# Mutating an antibody Fv against a bacterial RelE/ParE toxin

A phenylalanine flanked by aliphatic side chains marks this site on a bacterial type II toxin-antitoxin toxin of the RelE/ParE family. Charged residues surround it, and the toxin's N-terminal methionine lies within the binder's reach. Nothing was tested at the bench: all structures and effects on binding here are model predictions.

Target sequence: MYEIKIKPSALKEFKKLSDDIKGQIRSKVEQLREEPRHSGVSKLTGRNDVYRMRAGIYGVLFQVDDDEHIVRILSVRKRNKAYK

Starting Fv: VH: EVQLQESGPSLVKPSQTLSLTCSVTGDSVEENTISWIRKFPGNKLEYMGYISVFGFTNYHPSLKSRISITRDTSKNQYYLQLNSVTTEDTATYYCASFSGKVWGAGTTVTVSS VL: DIVLTQSPATLSVTPGDSVSLSCRASQSIGSDLHWYQQKSHESPRLLIKYTSRLASGIPSRFSGSGSGTDFTLSINSVETEDFGMYFCQQRKKLPLTFGGGTKLEIK

Computed backbone of the complex, before any changes:
Amino acid sequence: MYEIKIKPSALKEFKKLSDDIKGQIRSKVEQLREEPRHSGVSKLTGRNDVYRMRAGIYGVLFQVDDDEHIVRILSVRKRNKAYK
Amino acid sequence: EVQLQESGPSLVKPSQTLSLTCSVTGDSVEENTISWIRKFPGNKLEYMGYISVFGFTNYHPSLKSRISITRDTSKNQYYLQLNSVTTEDTATYYCASFSGKVWGAGTTVTVSS
Amino acid sequence: DIVLTQSPATLSVTPGDSVSLSCRASQSIGSDLHWYQQKSHESPRLLIKYTSRLASGIPSRFSGSGSGTDFTLSINSVETEDFGMYFCQQRKKLPLTFGGGTKLEIK
């Protein structure tokens, strides 16, 4: 199983969310422990092993380090695609 | 570098609630998932459960009805409560990072009348 | 729960001997096995991650091997500081579980 870590800036973004959105993100992030690259996850081009998943109107950006078995949460932000 | 230290009572009476605190010190770029593990007399280790960076909890099925793991991120403290203890809960209790890389010093709790 | 069976329960050796400790899982855990050392009056220390990866600061005389259900911790030329308890832990499936331990003691 993978360990889940979070950047301080991403933790601040998370803390500002409503309890409902926090609950959705919490549940979806736990799924990454067993399978960080499940079908609901998209790989980002231009950065090595960086991925994105959806949690409602929010996107969760994370990095996978397979050597250390770590998933690092990089950001939790509203998806810009919803406004464009 | 992160350091962990357990604290709480060393003696608890049967049927009472065991309450322990894990204090986290040192600089960290990232918050970790914190686990509670105990070692029984006779050198048997049991993984009790964890609380994730986002507050998700997972408990050992045998403890699920009486265990609670919580946190106060403003104090960098994590808490273990174990309700309705018996003499079989006598153990050394550790908090540790989920990876097992960092462990507290451990605190020995005896359950006795 | 996944049961881990460690053998032998006690291993008596002279410093300088090379030894192997066994951990067997009740079902396949792939390579998701850690090894810990615990000396008297100390907390557990992570030795080996994911079957064969040496943890930071651990001497190269320690090594791990195996896959699936059968795993081995090897100590090449045991030193006096190596005596103590050794535990395996599976990390494939919740609840995470430990083996019963092997005591490495001086002969």

HC and LC denote the binder's heavy and light chains, numbered sequentially rather than by an antibody scheme. Each variant was made from the parent, the best design at that point.

## HC F54W, F56L, F98Y and LC R53W

Combining HC F54W, F56L and F98Y with LC R53W was predicted to be severely damaging. HC W54 kept target I6, F14 and V29 but lost I25 and I73, perhaps because an indole fitted the pocket poorly. HC L56 only grazed target R26, HC Y98 still lay against target E3, and LC W53 lost the hydrogen bond to target D67's backbone.

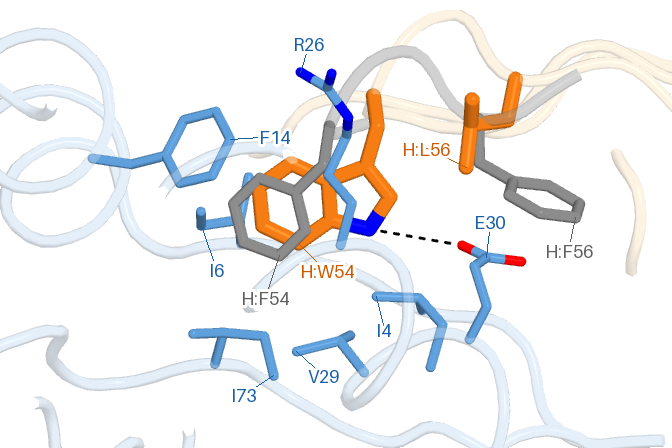
HC F54W and F56L near target I6, F14, R26 and E30, with old side chains gray, new ones orange and target residues blue. Each close-up shows one of several predicted models, with close polar atoms joined by dashes; the text counts only contacts that most of the models share.

## LC D32T

LC D32T left the ranking about the same, and the parent stayed. The aspartate had only brushed target M1, so the threonine's lack of steady contact apparently cost little.

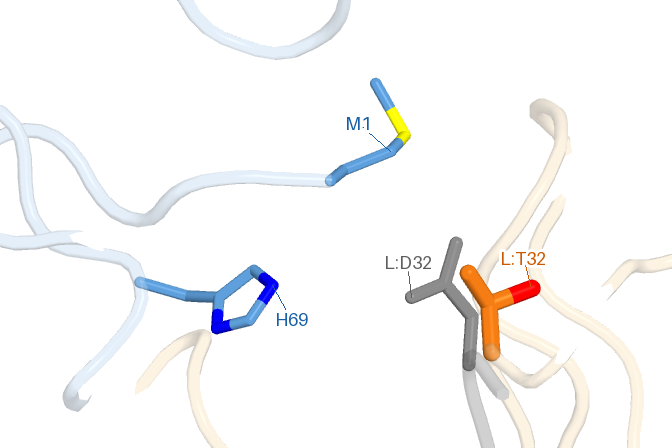
LC D32T with target M1 and H69.

## HC N32D and S52R

The variant with HC N32D and S52R ranked far lower. HC D32 formed a salt bridge with target K5 but sat near target E3. HC R52 replaced a hydrogen bond to target E30 with a salt bridge but approached target R33. With opposite charges so close together on the target, repulsion may have outweighed attraction.

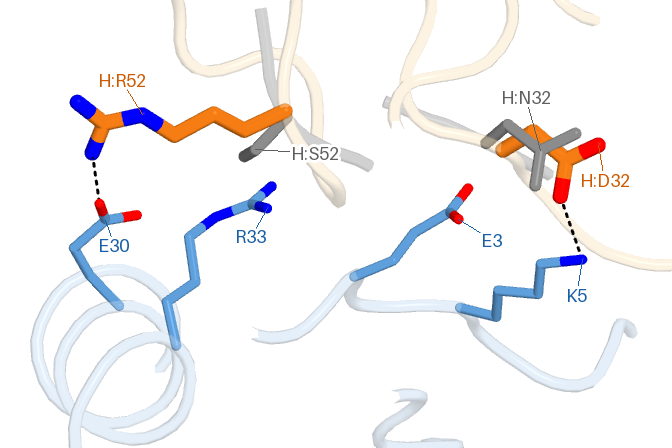
HC S52R and N32D with target E3, K5, E30 and R33.

## HC N32H

HC N32H was predicted to be tolerated but was not adopted. Like the asparagine, the histidine made only marginal contact with target E3 and K5.

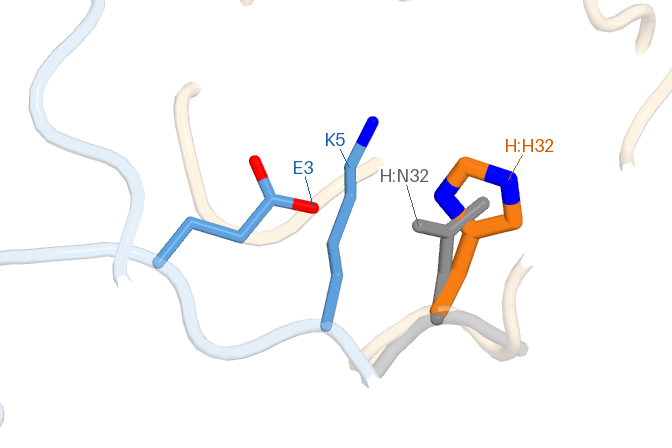
HC N32H with target E3 and K5.

## HC V53P

HC V53P gave a better predicted binder and became the parent. Proline kept the valine's contact with target I6 but lost I4. HC F54 traded packing on target R26 for L11, and HC S52 lost its bond to target E30. These contacts do not clearly explain the gain; proline may have stiffened CDR-H2 in a useful shape.

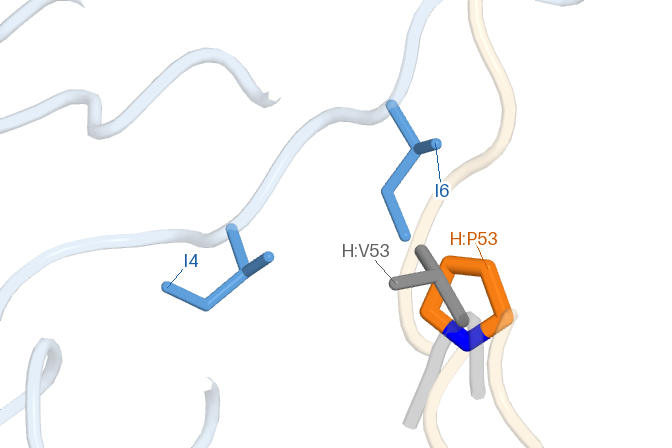
HC V53P with target I4 and I6.

## HC N32F, Y50F, F98L and S99I

Together, HC N32F, Y50F, F98L and S99I ranked much lower. Without its hydroxyl, HC F50 could no longer hydrogen-bond to target E30 and R33, a plausible cost. HC F32 packed against target E3 and K5, and the backbones of HC L98 and I99 bonded to E3, but LC R91 lost its backbone bond to target M1.

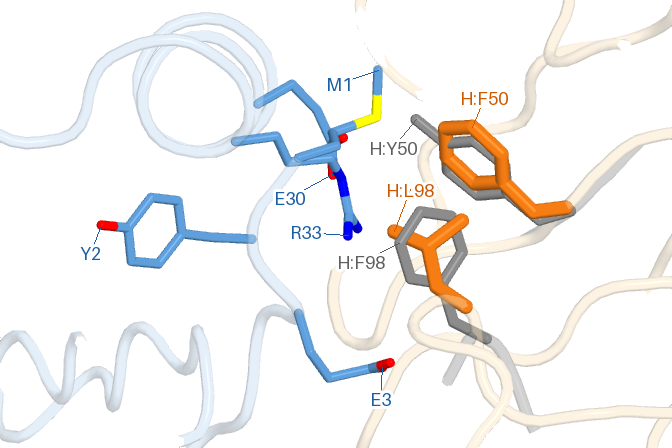
HC F98L and Y50F with target M1, E3, E30 and R33.

## HC N32H on the P53 parent

This time HC N32H was predicted to be damaging. The asparagine's faint contacts with target E3, I4 and K5 disappeared, which hardly explains the drop. A mutation tolerated in one parent need not be in another.

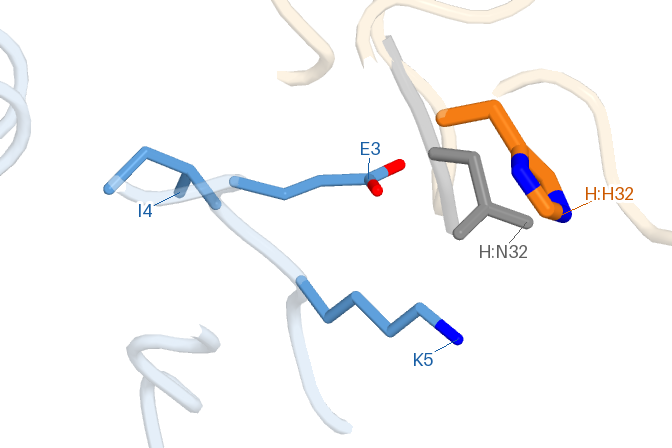
HC N32H with target E3, I4 and K5.

## HC F56M and S99G

HC F56M with S99G made a poorer predicted binder. The phenylalanine had covered target R26 and E30, whereas methionine reached only E30, so a flat ring may suit those long side chains better. HC position 99 remained peripheral, though glycine could have loosened CDR-H3.

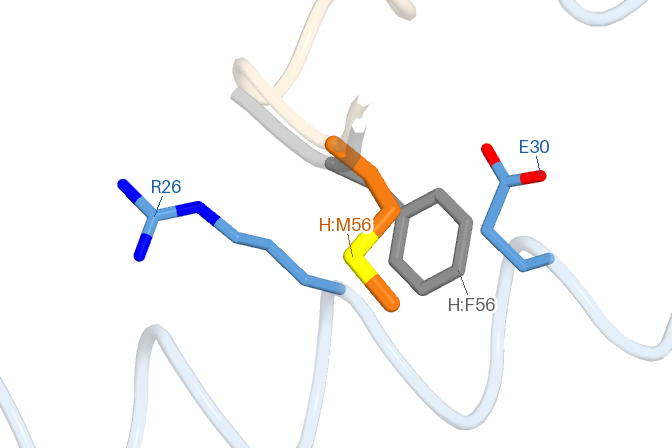
HC F56M with target R26 and E30.

## HC E30Q, Y50L and LC D32G, L94F

HC E30Q and Y50L plus LC D32G and L94F ranked far below the parent. Neutral HC Q30 lost the salt bridge to target R72, and HC L50 lost steady contact with target E30 and R33. LC G32 made no steady contact either. LC F94 added packing on target R33, apparently too little to compensate.

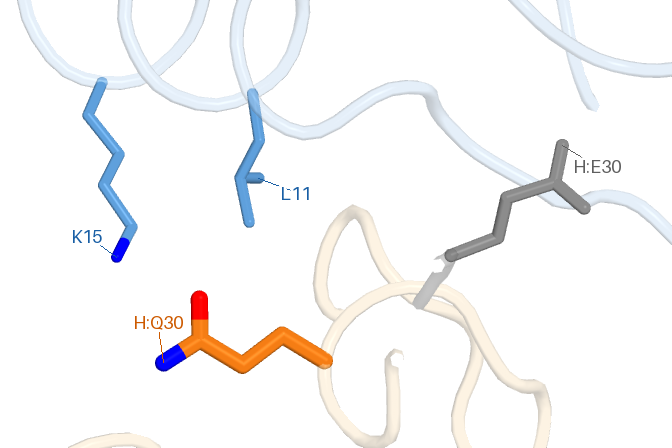
HC E30Q near target L11 and K15, with the old binder laid onto the new pose.

## HC V29L, S52H, P53V and S99Y

Predicted binding fell steeply with HC V29L, S52H, P53V and S99Y. HC H52 bonded to target I4's backbone, but HC V53 sat on target L11 instead of I6, and HC E30 lost its packing on target K5, I6 and R72. HC L29 and Y99 offered little contact. Reverting the proline and enlarging its neighbor may have displaced the loops.

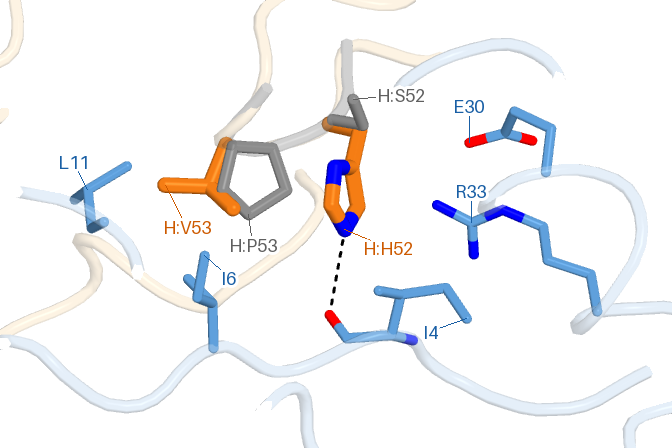
HC S52H and P53V with target I4, I6, L11, E30 and R33.

## HC K101R

HC K101R was predicted to be neutral, leaving the parent in place. The charge was conserved, and neither side chain steadily touched the target.

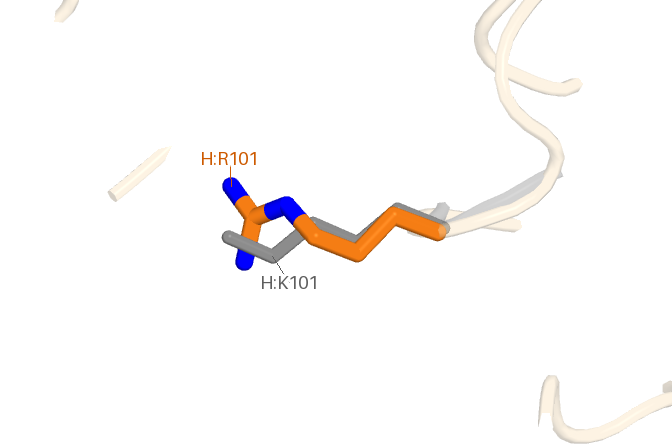
HC K101R, with no target residue close enough to be drawn.

## HC E31Q and LC R53L

HC E31Q with LC R53L ranked level with the parent and was not kept. HC Q31 preserved the backbone bond to target I6 and the packing on L11, neither of which needs a charge. LC L53 lost the bond to target D67, suggesting it was dispensable.

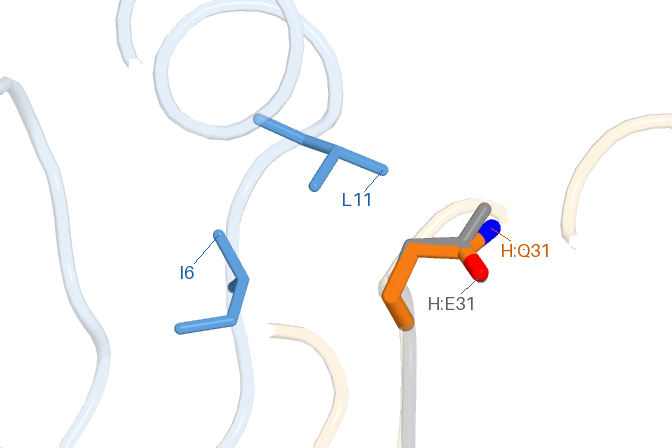
HC E31Q with target I6 and L11.

## HC Y50N, G55H, F56N and LC Y50E

The combination of HC Y50N, G55H and F56N with LC Y50E ranked lower. HC N50 scarcely reached target R33, HC H55 only skimmed target R26, and HC N56 exchanged ring packing for hydrogen bonds to target R26 and E30. LC E50 lost the bond to target M1's backbone. Polar replacements probably could not make up for the lost aromatic surface.

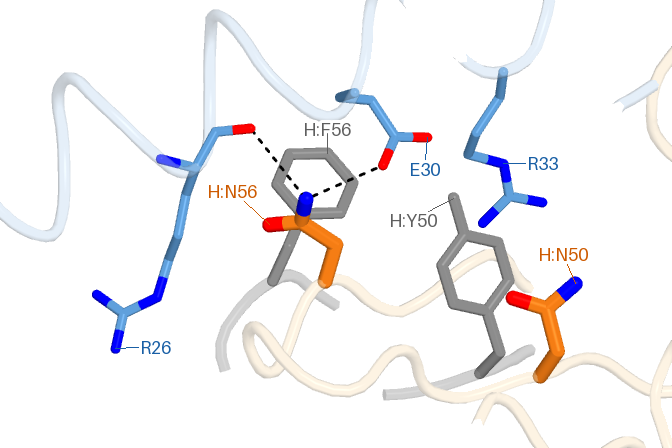
HC F56N and Y50N with target R26, E30 and R33.

## HC E30D and Y50W

HC E30D and Y50W produced a much poorer predicted binder. HC D30 kept the glutamate's contacts, including the salt bridge to target R72. Suspicion therefore falls on HC W50, which packed on target R33 but lost the tyrosine's hydrogen bonds. HC F54 also slipped off target L11 and I25.

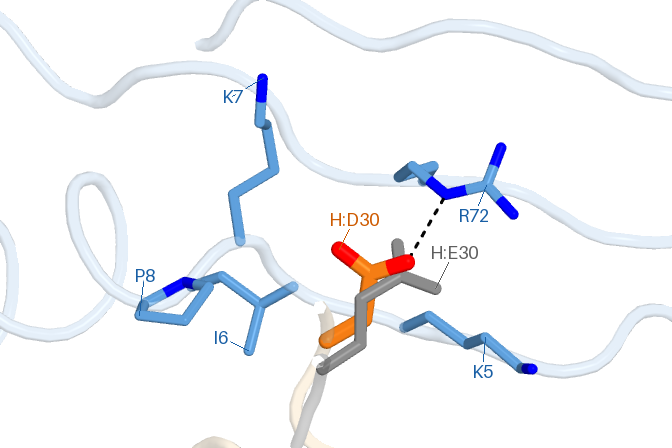
HC E30D with target K5, I6, P8 and R72.

## HC E31Y, F54L, K101R and LC R91V

HC E31Y, F54L and K101R with LC R91V were predicted to be advantageous, and all were carried forward. HC Y31 kept the backbone bond to target I6 and covered P8 as well as L11, suiting that nonpolar patch. The smaller HC L54 lost target L11, I25 and I73 but held I6, F14 and V29. LC V91 retained the backbone bond to target M1, and HC R101 stayed clear. A closer fit along target I4 and K5, now touched by HC P53, may have helped, but no single mutation can be credited.

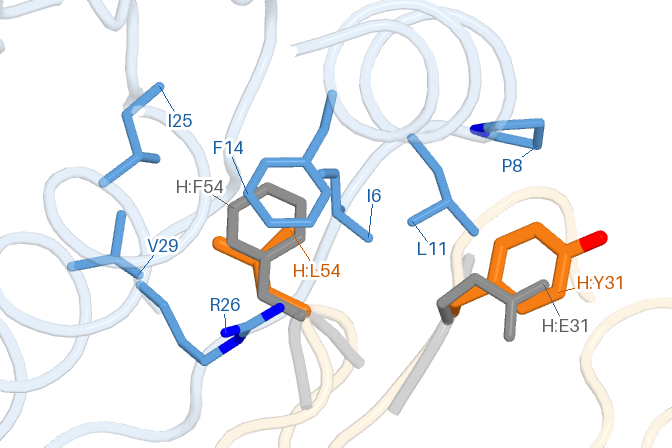
HC F54L and E31Y with target I6, P8, L11, F14 and V29.

## LC L94Y

LC L94Y was predicted to be tolerated, without displacing the parent. Tyrosine only brushed target M1, where leucine had packed. HC E30 switched its salt bridge from target R72 to K15, hinting that either partner could serve.

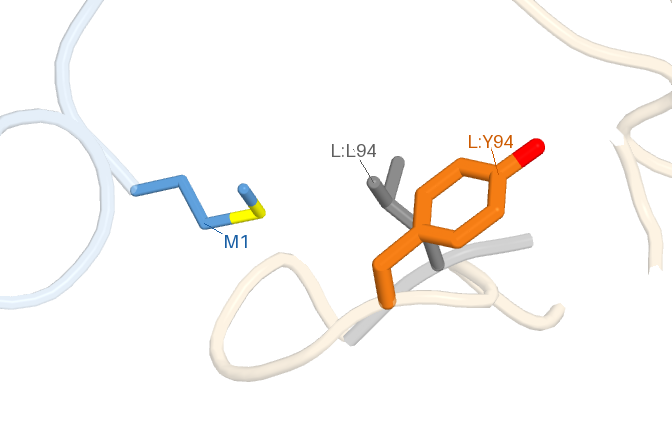
LC L94Y with target M1.

## HC Y50T and LC K92Y

Pairing HC Y50T with LC K92Y ranked far lower. HC T50 lost steady contact with target E30 and R33, its hydroxyl presumably too close to the backbone to reach them. LC position 92 barely met target M1 before or after, making the lost HC tyrosine the likelier cause.

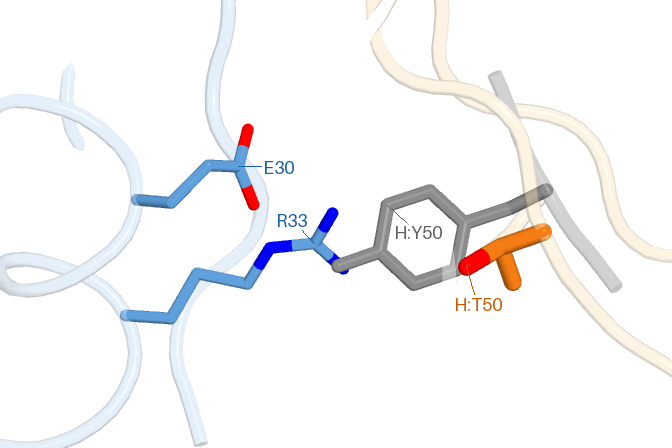
HC Y50T with target E30 and R33.

## HC T33D and LC L96F

HC T33D with LC L96F ranked higher and was kept. HC D33 turned a hydrogen bond to target R33 into a salt bridge and retained the bond to target I4's backbone, despite lying near target E3. LC F96 packed against target M1, which leucine had only grazed. Either mutation could explain the gain.

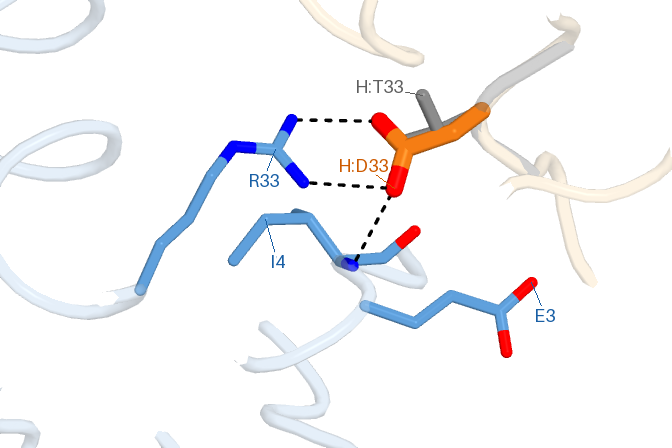
HC T33D with target E3, I4 and R33.

## The final design

This last variant was the best overall and ranked far above the start, with a confidently predicted interface. It carried HC E31Y, T33D, V53P, F54L and K101R, and LC R91V and L96F.

Final Fv: VH: EVQLQESGPSLVKPSQTLSLTCSVTGDSVEYNDISWIRKFPGNKLEYMGYISPLGFTNYHPSLKSRISITRDTSKNQYYLQLNSVTTEDTATYYCASFSGRVWGAGTTVTVSS VL: DIVLTQSPATLSVTPGDSVSLSCRASQSIGSDLHWYQQKSHESPRLLIKYTSRLASGIPSRFSGSGSGTDFTLSINSVETEDFGMYFCQQVKKLPFTFGGGTKLEIK

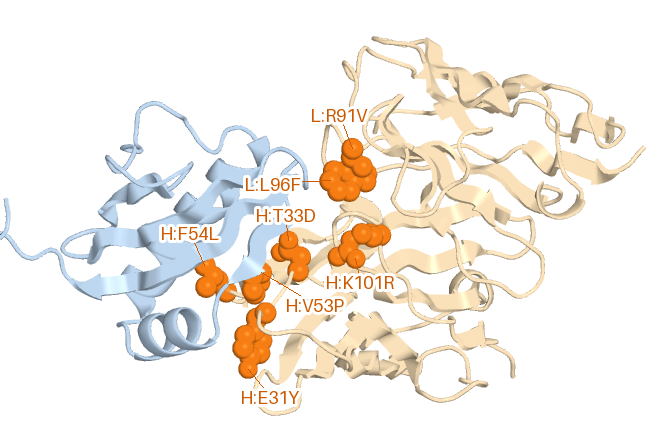
The final complex, with the target pale blue, the binder pale orange and side chains that differ from the start as orange spheres.

## What this target wants from a binder

At target E30 and R33, the predictions favored tyrosine at HC 50, which offered both packing and a far-reaching hydroxyl. Every variant replacing it ranked lower, although each carried other mutations too. The best design also had an acid at HC 33 for target R33, another at HC 30 for target R72, and a ring at HC 56 across target R26 and E30.

On the nonpolar surfaces, the predictions favored proline at HC 53 against target I4 and I6, the only gain isolated to one mutation. In combination, they favored leucine at HC 54 by target F14 and V29, tyrosine at HC 31 over target P8 and L11, and phenylalanine at LC 96 against target M1.

The poorer predicted binders suggest avoiding tryptophan at HC 54, bulky residues at HC 52, replacing HC N32 once the proline is present, and stripping the rings from HC 50 and 56. Any new charge should be weighed against all its target neighbors, since acids and bases sit side by side here.